The target is a serine protease from Tsukamurella: MIVQPAGSAAMCQLGAILARGNGADQVRYAVVGKDCAAPVGTRIQDVDHKEDTLGTVAATVTGKDGAWSAVAVRLDDGAGFMLMSPPAVVRSGDDVGVHNTGETFRVSIDARGLLLLDGFSSPFGRSGASVFSTKGRLVGISAGTGSLAVPIAELIRTFAAMPGFDGVRLL

The starting binder is a nanobody, numbered sequentially along its chain: QVQLQESGGGLVQAGGSLRLSCAASGSDFSFSTMGWYRQAPGKQRELVAVISIMYFRYADSVKGRFTISRDNAKNTVYLQMDSLRPEDTAVYYCNALLWDGTLTHYWGQGTQVTVSS

In silico complex, binder last:
């Protein structure tokens, strides 16, 4: 899904769905790319159907040493999701796909534990795009910087360290 | 060259069912967003259903009656339409989204669905 902050020309992608809590107390968050960074409370909408809002910006998440960032959007009720849990873990030399590219990319893992997708470039590097194993399991999200992608485990760990996001998990 | 080919349209009585198919060629759509849109005479084209690898969404007017699905091995997306109503009468278009230098929507030629009272 390609999304934007309401009233903005910025665009990014929805890359993951996280949840916190159980049953009636469950809260769901879309993780969207850094290009959709906006103040808390900003509505996030579908670029192709601007009348359809996804949810409201709840936080900005920053990785270690500022290497990447992403936006947490508290989801409105009613959107349907395909469960992506458990995620796939990839190794250097594996191939992955990036949402809406029609291509696969060779992975290398850098010293920070982040993914470098060989041949993935800027217009294909729009932030927040889901990265999938060749079997369709969620691996990570694109960082929107060069060929960099964030593994799901790193994304969850970084979110879980924030106030109010303890216990967050991939849906 | 990307091509989308719809099939399965036709005439059906109210309360009946149809299954639309869209076969895609010229690229791998396994990691792509695909969908169905419709346009009735004198109206704007509207979303019916969309599916990606991660999520799906329906227009409110079709929730509970229509089901989108995909078969990545056949590079094909489907729309199962149940409990059809006369207001579902429209040309139905398949859509696919790809990054081919930019984010580009590809459209099929459309297939007519007519629901009689």
């Amino acid at each position: 899904m390609i999304v934007q902050p309401a009233g903005s020309a910025a665009m990014c992608q929805l890359g993951a769905i996280l949840a916190r809590g159980n049953g009636a107390d469950q809260v769901r968050y879309a993780v969207v790319g850094k290009d959709c960074a906006a103040p808390v409370g900003t509505r996030i909408q579908d670029v192709d159907h601007k009348e359809d809002t996804l949810g409201t910006v709840a936080a900005t998440v920053t990785g270690k040493d500022g290497a990447w960032s992403a936006v947490a959007v508290r989801l409105d009720d009613g959107a349907g999701f395909m469960l992506m849990s458990p995620p796939a873990v990839v190794r250097s030399g594996d191939d992955v796909g990036v949402h809406n590219t029609g291509e696969t990319f060779r992975v290398s893992i850098d010293a920070r534990g982040l993914l470098l997708l060989d041949g993935f470039s800027s217009p294909f590097g729009r932030s927040g795009a889901s990265v999938f194993s060749t079997k369709g399991r969620l691996v990570g999200i694109s960082a929107g910087t060069g060929s960099l992608a964030v593994p799901i485990a790193e994304l969850i760990r970084t979110f879980a360290a924030m106030p109010g996001f303890d216990g967050v998990r991939l849906l | 060259q990307v091509q989308l080919q719809e099939s399965g349209g036709g005439l059906v009585q109210a309360g009946g069912s149809l299954r639309l198919s869209c076969a895609a060629s010229g690229s791998d759509f396994s990691f792509s967003t695909m969908g169905w849109y419709r346009q009735a005479p004198g109206k704007q084209r509207e979303l019916v259903a969309v599916i990606s690898i991660m999520y799906f969404r329906y227009a409110d007017s079709v929730k509970g009656r229509f089901t989108i699905s995909r078969d990545n091995a056949k590079n094909t997306v489907y729309l199962q339409m149940d409990s059809l109503r006369p207001e579902d009468t429209a040309v139905y278009y398949c859509n696919a989204l790809l990054w081919d230098g930019t984010l580009t929507h590809y459209w099929g030629q459309g297939t007519q669905v007519t629901v009689s009272s």

Every structure and binding outcome here is a computer prediction, and none has been measured.

## Candidate 1

We begin with S52N and R57F in CDR2, plus W99N in CDR3. The variant is predicted to associate less readily than the starting design, our reference, and has no reliable pose. Binder S52 only grazed the target, but R57 formed salt bridges with target D46 and D52, and W99 lay against target Q13, N100, T101, F120 and R126. Losing either the charge or the large ring could explain this.

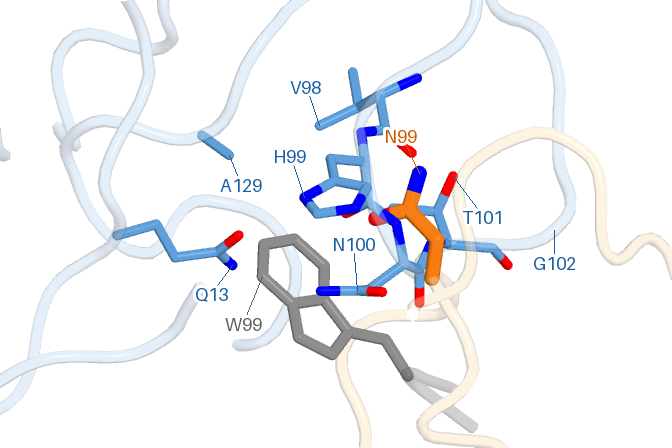
W99N overlaid on the earlier pose near target Q13, N100 and T101, with the old side chain gray, the new one orange and target residues blue. These views use one predicted model apiece and draw its polar contacts as dashes; only those that persist from model to model count as bonds in the text.

## Candidate 2

With S52V alone in place, the binder is expected to bind worse, and the model cannot place it confidently. The serine only brushed target M82 and H99, so its contacts explain little. Perhaps a branched side chain is too bulky here.

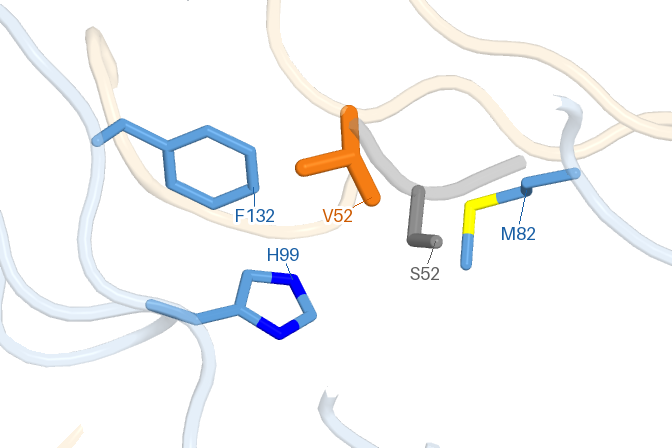
S52V beside target M82, H99 and F132.

## Candidate 3

Next comes R57Y, and the predicted verdict is an impaired binder, without a dependable pose. Tyrosine is large and can hydrogen bond, but it has no positive charge to offer target D46 and D52.

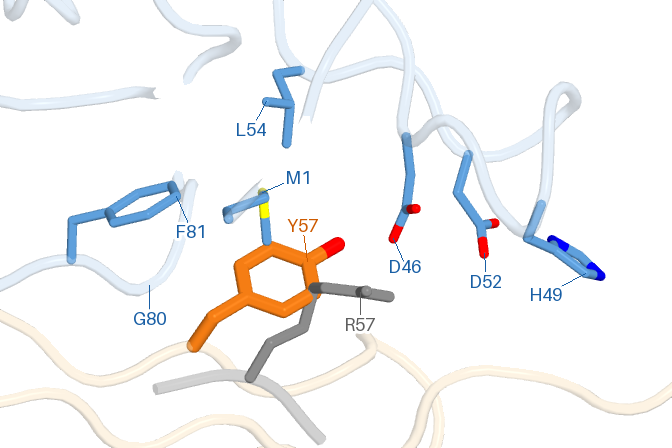
R57Y near target D46, H49 and D52.

## Candidate 4

It seems that R57T, placed in the reference, is unfavorable to predicted binding, and the pose is uncertain. A small polar residue and a large aromatic one have now both fallen short, suggesting that the arginine's salt bridges matter. We keep the starting design.

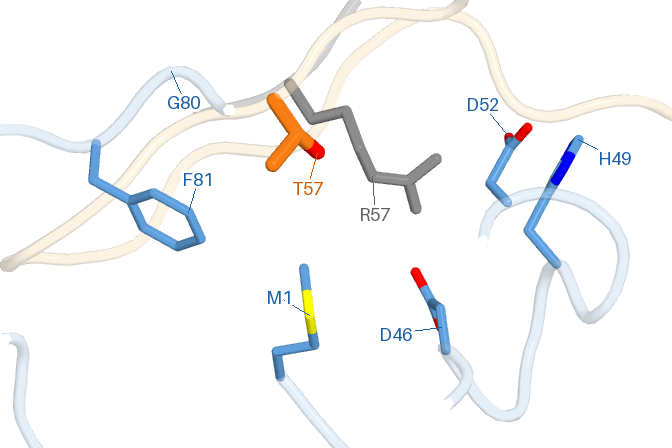
R57T near target D46, H49 and D52.

## Candidate 5

The S30D variant, mutated in CDR1, is predicted to associate more readily and becomes the reference. The serine had no lasting contact. The aspartate rests against target H99 and N100, hydrogen bonding to the histidine and to the N100 backbone. Binder F31 gives up its contacts with target G97, N100 and F132, while binder S32 picks up target I2 and N100. The carboxylate appears to anchor a new arrangement of the loop.

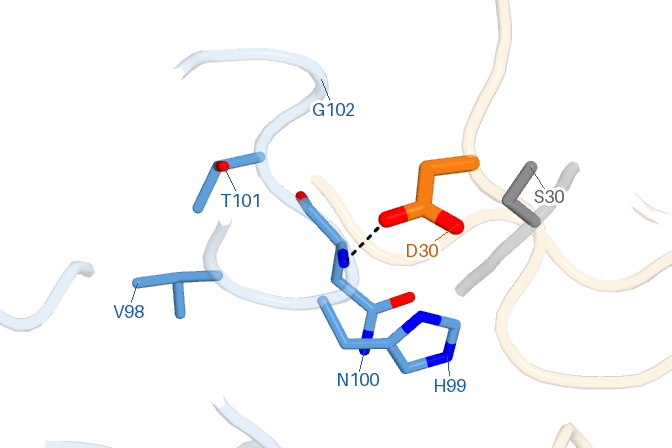
S30D near target H99 and N100, with the old binder overlaid on the new pose.

## Candidate 6

With F31Y and T33A in CDR1 and I53F in CDR2, the binder is expected to bind far worse. Both new rings lean on target F132, but position 53 loses target H99, and position 33 loses target M1. Binder D30 also stops packing against the histidine, and S32 lets go of target I2. The added bulk may pull CDR1 out of position, though we cannot single out one mutation.

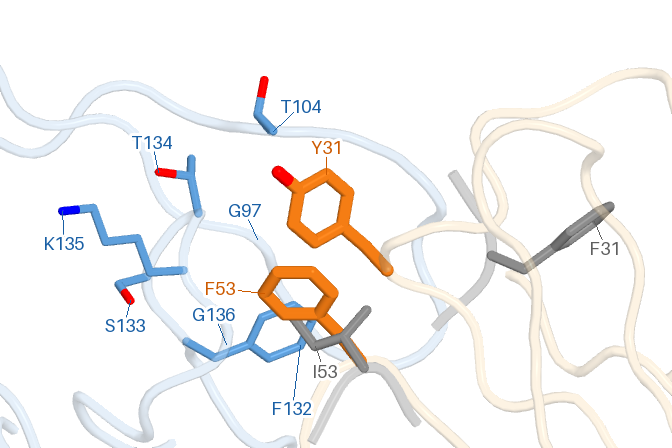
I53F and F31Y near target G97 and F132, with the old binder overlaid on the new pose.

## Candidate 7

Now take S52G, I53V and F56D, all in CDR2. The predicted verdict is a severely impaired binder, with no trustworthy pose. In the reference, S52 touches target M1, I53 touches target H99 and F132, and F56 covers target G80, F81 and M82. Trimming two side chains and putting a charge against that nonpolar patch could each contribute.

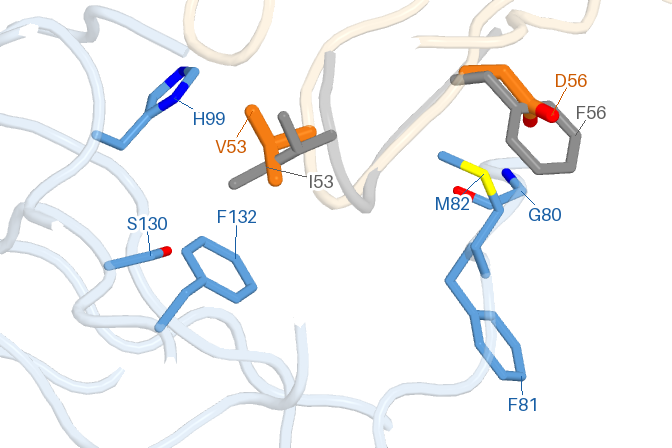
I53V and F56D overlaid on the earlier pose near target F81, M82, H99 and F132.

## Candidate 8

F56Y together with D100P in CDR3 seems unfavorable to predicted binding. The tyrosine keeps the phenylalanine's packing and its backbone hydrogen bond with target G80. The proline's backbone bonds to target R126, where the aspartate had no stable contact. The cost may lie in CDR1: binder F31 returns to target G97 and N100, while D30 loses its packing on target H99 and S32 leaves target I2.

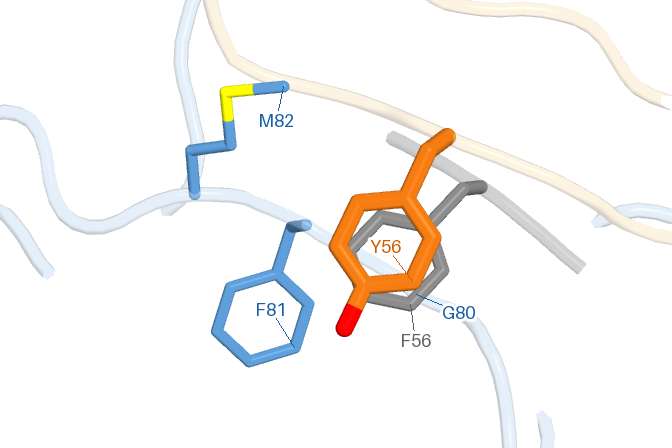
F56Y beside target G80, F81 and M82.

## Candidate 9

The variant with I51L and F56Y in CDR2 and L97Y in CDR3 is predicted to associate less readily. Positions 51 and 56 keep their contacts. Binder L97 only skimmed target V47 and D48, whereas the tyrosine reaches target I2 and N100. Yet CDR1 slips back much as before, which may outweigh that gain. The reference still carries only S30D.

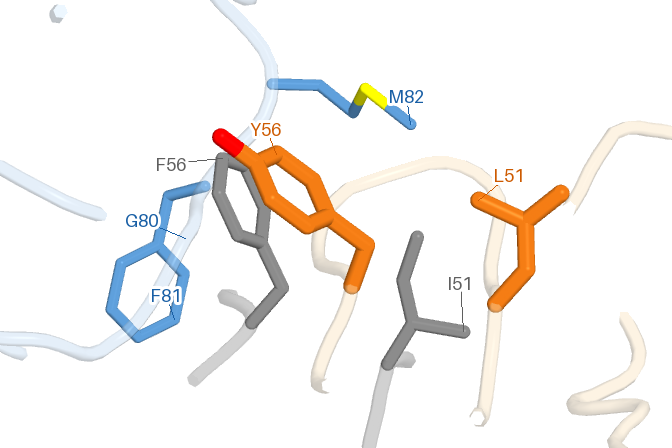
F56Y and I51L near target G80, F81 and M82.

## Candidate 10

With D28S, F31P and S32N in CDR1, the binder is expected to bind better, and all three are carried forward. Position 28 goes from no stable contact to grazing target T101 and G102. The proline's backbone bonds to target H99, which the phenylalanine only brushed. The asparagine keeps the serine's bonds to target I2 and N100 and adds others to target Q13 and the M1 backbone.

Binder D30 also gains bonds to the backbone of target T101 and G102, although binder T33 stops packing on target M1. Proline may stiffen the loop while the longer amide reaches more partners, but the credit belongs to the set.

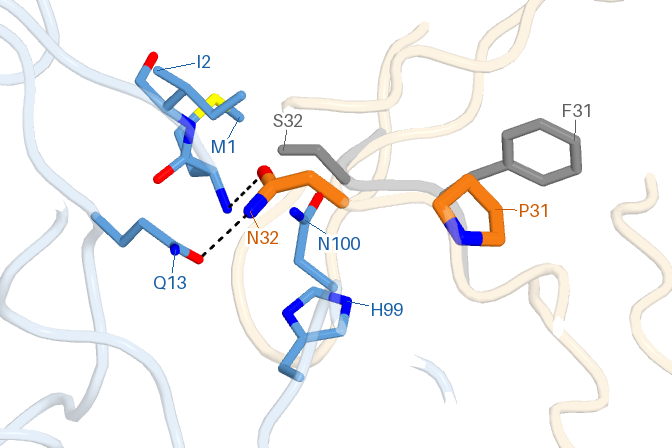
S32N and F31P among target M1, I2, Q13, H99 and N100.

## Candidate 11

For T102I in CDR3, the predicted verdict is an impaired binder. Neither residue holds a contact with the target. Binder S52 loses a hydrogen bond to the target M1 backbone, but the contacts do not tell us why.

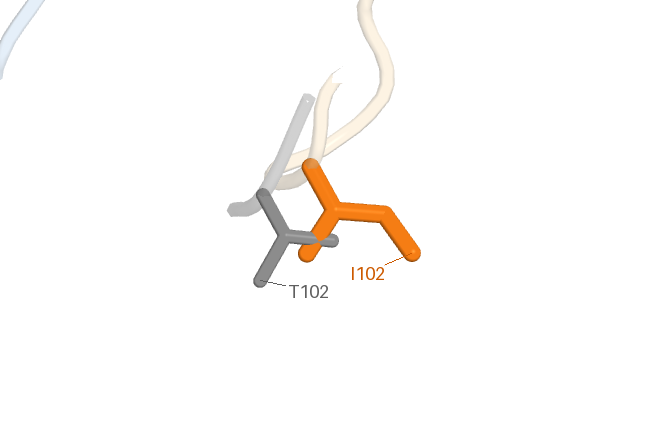
T102I, with no target residue close enough to be drawn.

## Candidate 12

The combination of N32Y, T33D and R57S seems strongly unfavorable to predicted binding, and no convincing pose emerges. Binder T33 had only a glancing contact with target M1 and I2. The other two mutations remove the asparagine's hydrogen bond network and the arginine's salt bridge to target D46, and either loss could be costly.

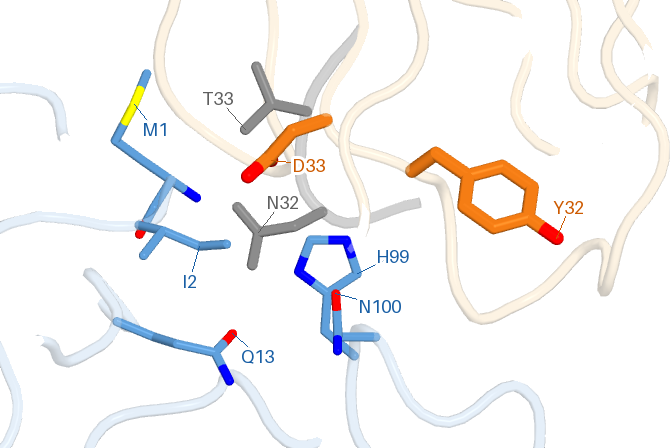
N32Y and T33D overlaid on the earlier pose near target M1, I2, Q13 and N100.

## Candidate 13

The variant with S28K, P31D and R57K is predicted to associate much less readily. Position 28 stays at the fringe, and K57 keeps the salt bridge to target D46, though not the arginine's packing there. Binder D31 retains the backbone bond to target H99 and adds contact with target F132, but neighboring D30 loses its packing on target H99 and N100 and its bond to the N100 backbone. CDR1 may be disturbed, so we cannot judge lysine at 57 by itself.

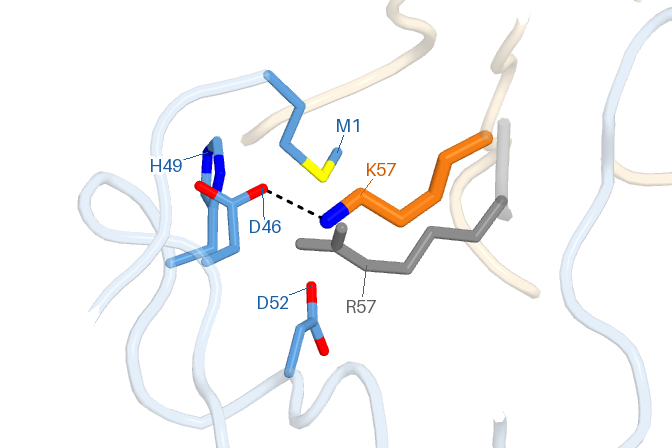
R57K near target D46, H49 and D52.

## Candidate 14

With L97Y on its own, the binder is expected to bind far worse. The leucine in this reference rests on target I2. The tyrosine does too, adding a bond to its backbone and contact with target N100. Meanwhile, binder N32 loses its bonds to the backbone of target M1 and I2. The ring probably competes with CDR1 for the start of the target chain, in keeping with candidate 9. A residue can gain contacts while the design loses ground.

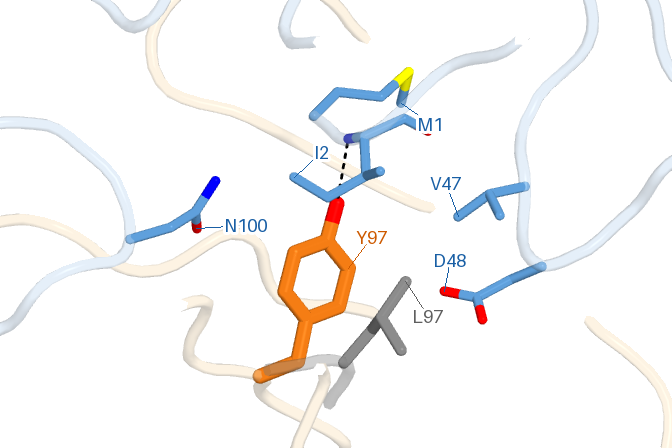
L97Y near target M1, I2 and N100.

## Candidate 15

For D30Y in CDR1 with M54L in CDR2, the predicted verdict is a severely impaired binder. The aspartate's bonds to the backbone of target N100, T101 and G102 vanish, and the tyrosine merely grazes target F132. Binder N32 also loses its bonds to target M1 and I2. The leucine keeps much of the methionine's pocket, including target G15, A16, M84 and L138, but misses L14 and I17. Either mutation could be responsible.

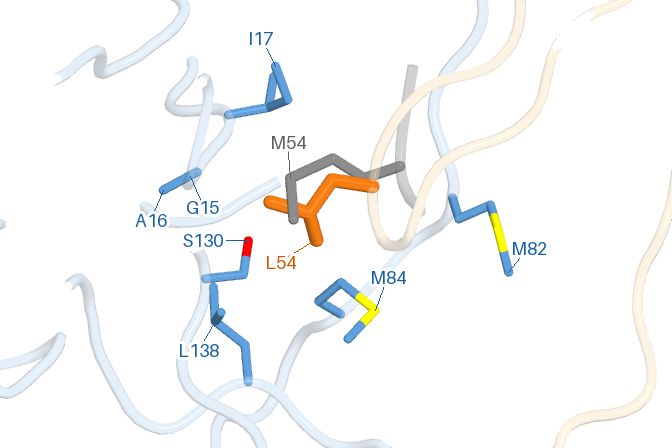
M54L among target G15, A16, I17, M84 and L138.

## Candidate 16

T33S in CDR1 with I51A in CDR2 seems favorable to predicted binding, and the pair enters the reference. Binder T33 only brushed target M1 and I2, and I51 brushed target M82. Neither smaller replacement holds a contact. Elsewhere, binder Y55 gains target I17 and L75, and L97 gains target D48, while D30 sheds some packing and N32 loses its bond to the target M1 backbone. Removing bulk may let CDR2 settle more closely.

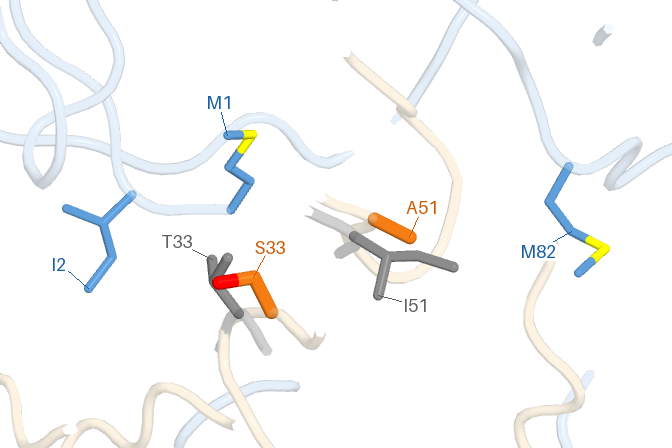
T33S and I51A near target M1, I2 and M82.

## Candidate 17

The N32R variant is predicted to associate much less readily, and the model finds no secure pose. The asparagine sat against target M1 and I2, bonding to the I2 backbone and to target N100. A long, charged arginine probably cannot fit this spot, which has accommodated the compact serine and asparagine.

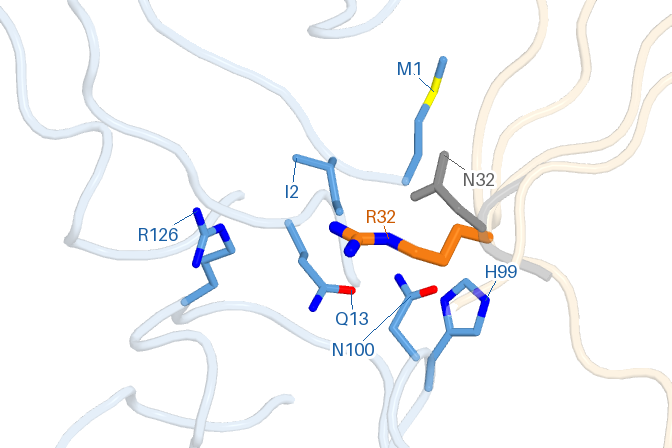
N32R overlaid on the earlier pose near target M1, I2, N100 and R126.

## What the predictions favor

The best design is candidate 16, carrying D28S, S30D, F31P, S32N, T33S and I51A. It has a confidently modelled interface and is predicted to bind far better than the start.

Its sequence is: QVQLQESGGGLVQAGGSLRLSCAASGSSFDPNSMGWYRQAPGKQRELVAVASIMYFRYADSVKGRFTISRDNAKNTVYLQMDSLRPEDTAVYYCNALLWDGTLTHYWGQGTQVTVSS

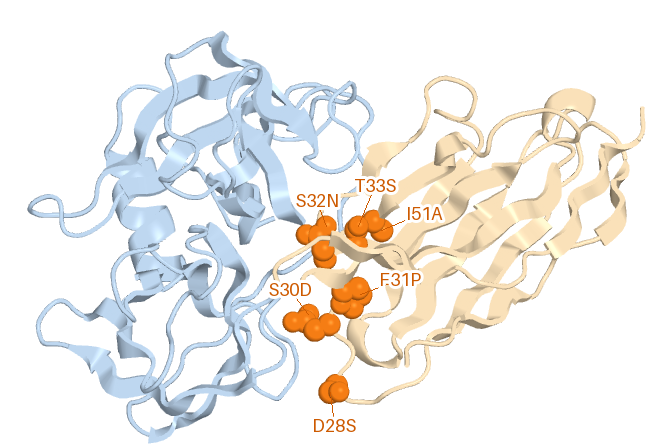
The final complex, with the target pale blue, the binder pale orange and the side chains that differ from the start as orange spheres.

In CDR1, the predictions favor compact polar residues that hydrogen bond to target I2, H99 and N100: aspartate at 30, the only gain isolated to one mutation, and asparagine at 32. Proline at 31 and small residues at 28, 33 and 51 are favored as parts of combinations.

In CDR2, they favor keeping serine at 52 and arginine at 57, the latter facing target D46 and D52. Between them, binder I53, M54, Y55 and F56 cover a largely nonpolar surface that includes target L14, I17, F81, M82 and M84, with backbone bonds to target G80 and M82. Binder W99 lies against target I2, N100 and R126, Y37 and L47 meet target H49, and H105 bonds to target D48. None of these eight was mutated alone, so their case rests mainly on modelled contacts.

The predictions argue against neutral residues at 57, valine at 52, bulky residues at 32, tyrosine at 97 and isoleucine at 102. Above all, they favor preserving the hold of binder positions 30 and 32, since new contacts elsewhere repeatedly fail to make up for loosening it.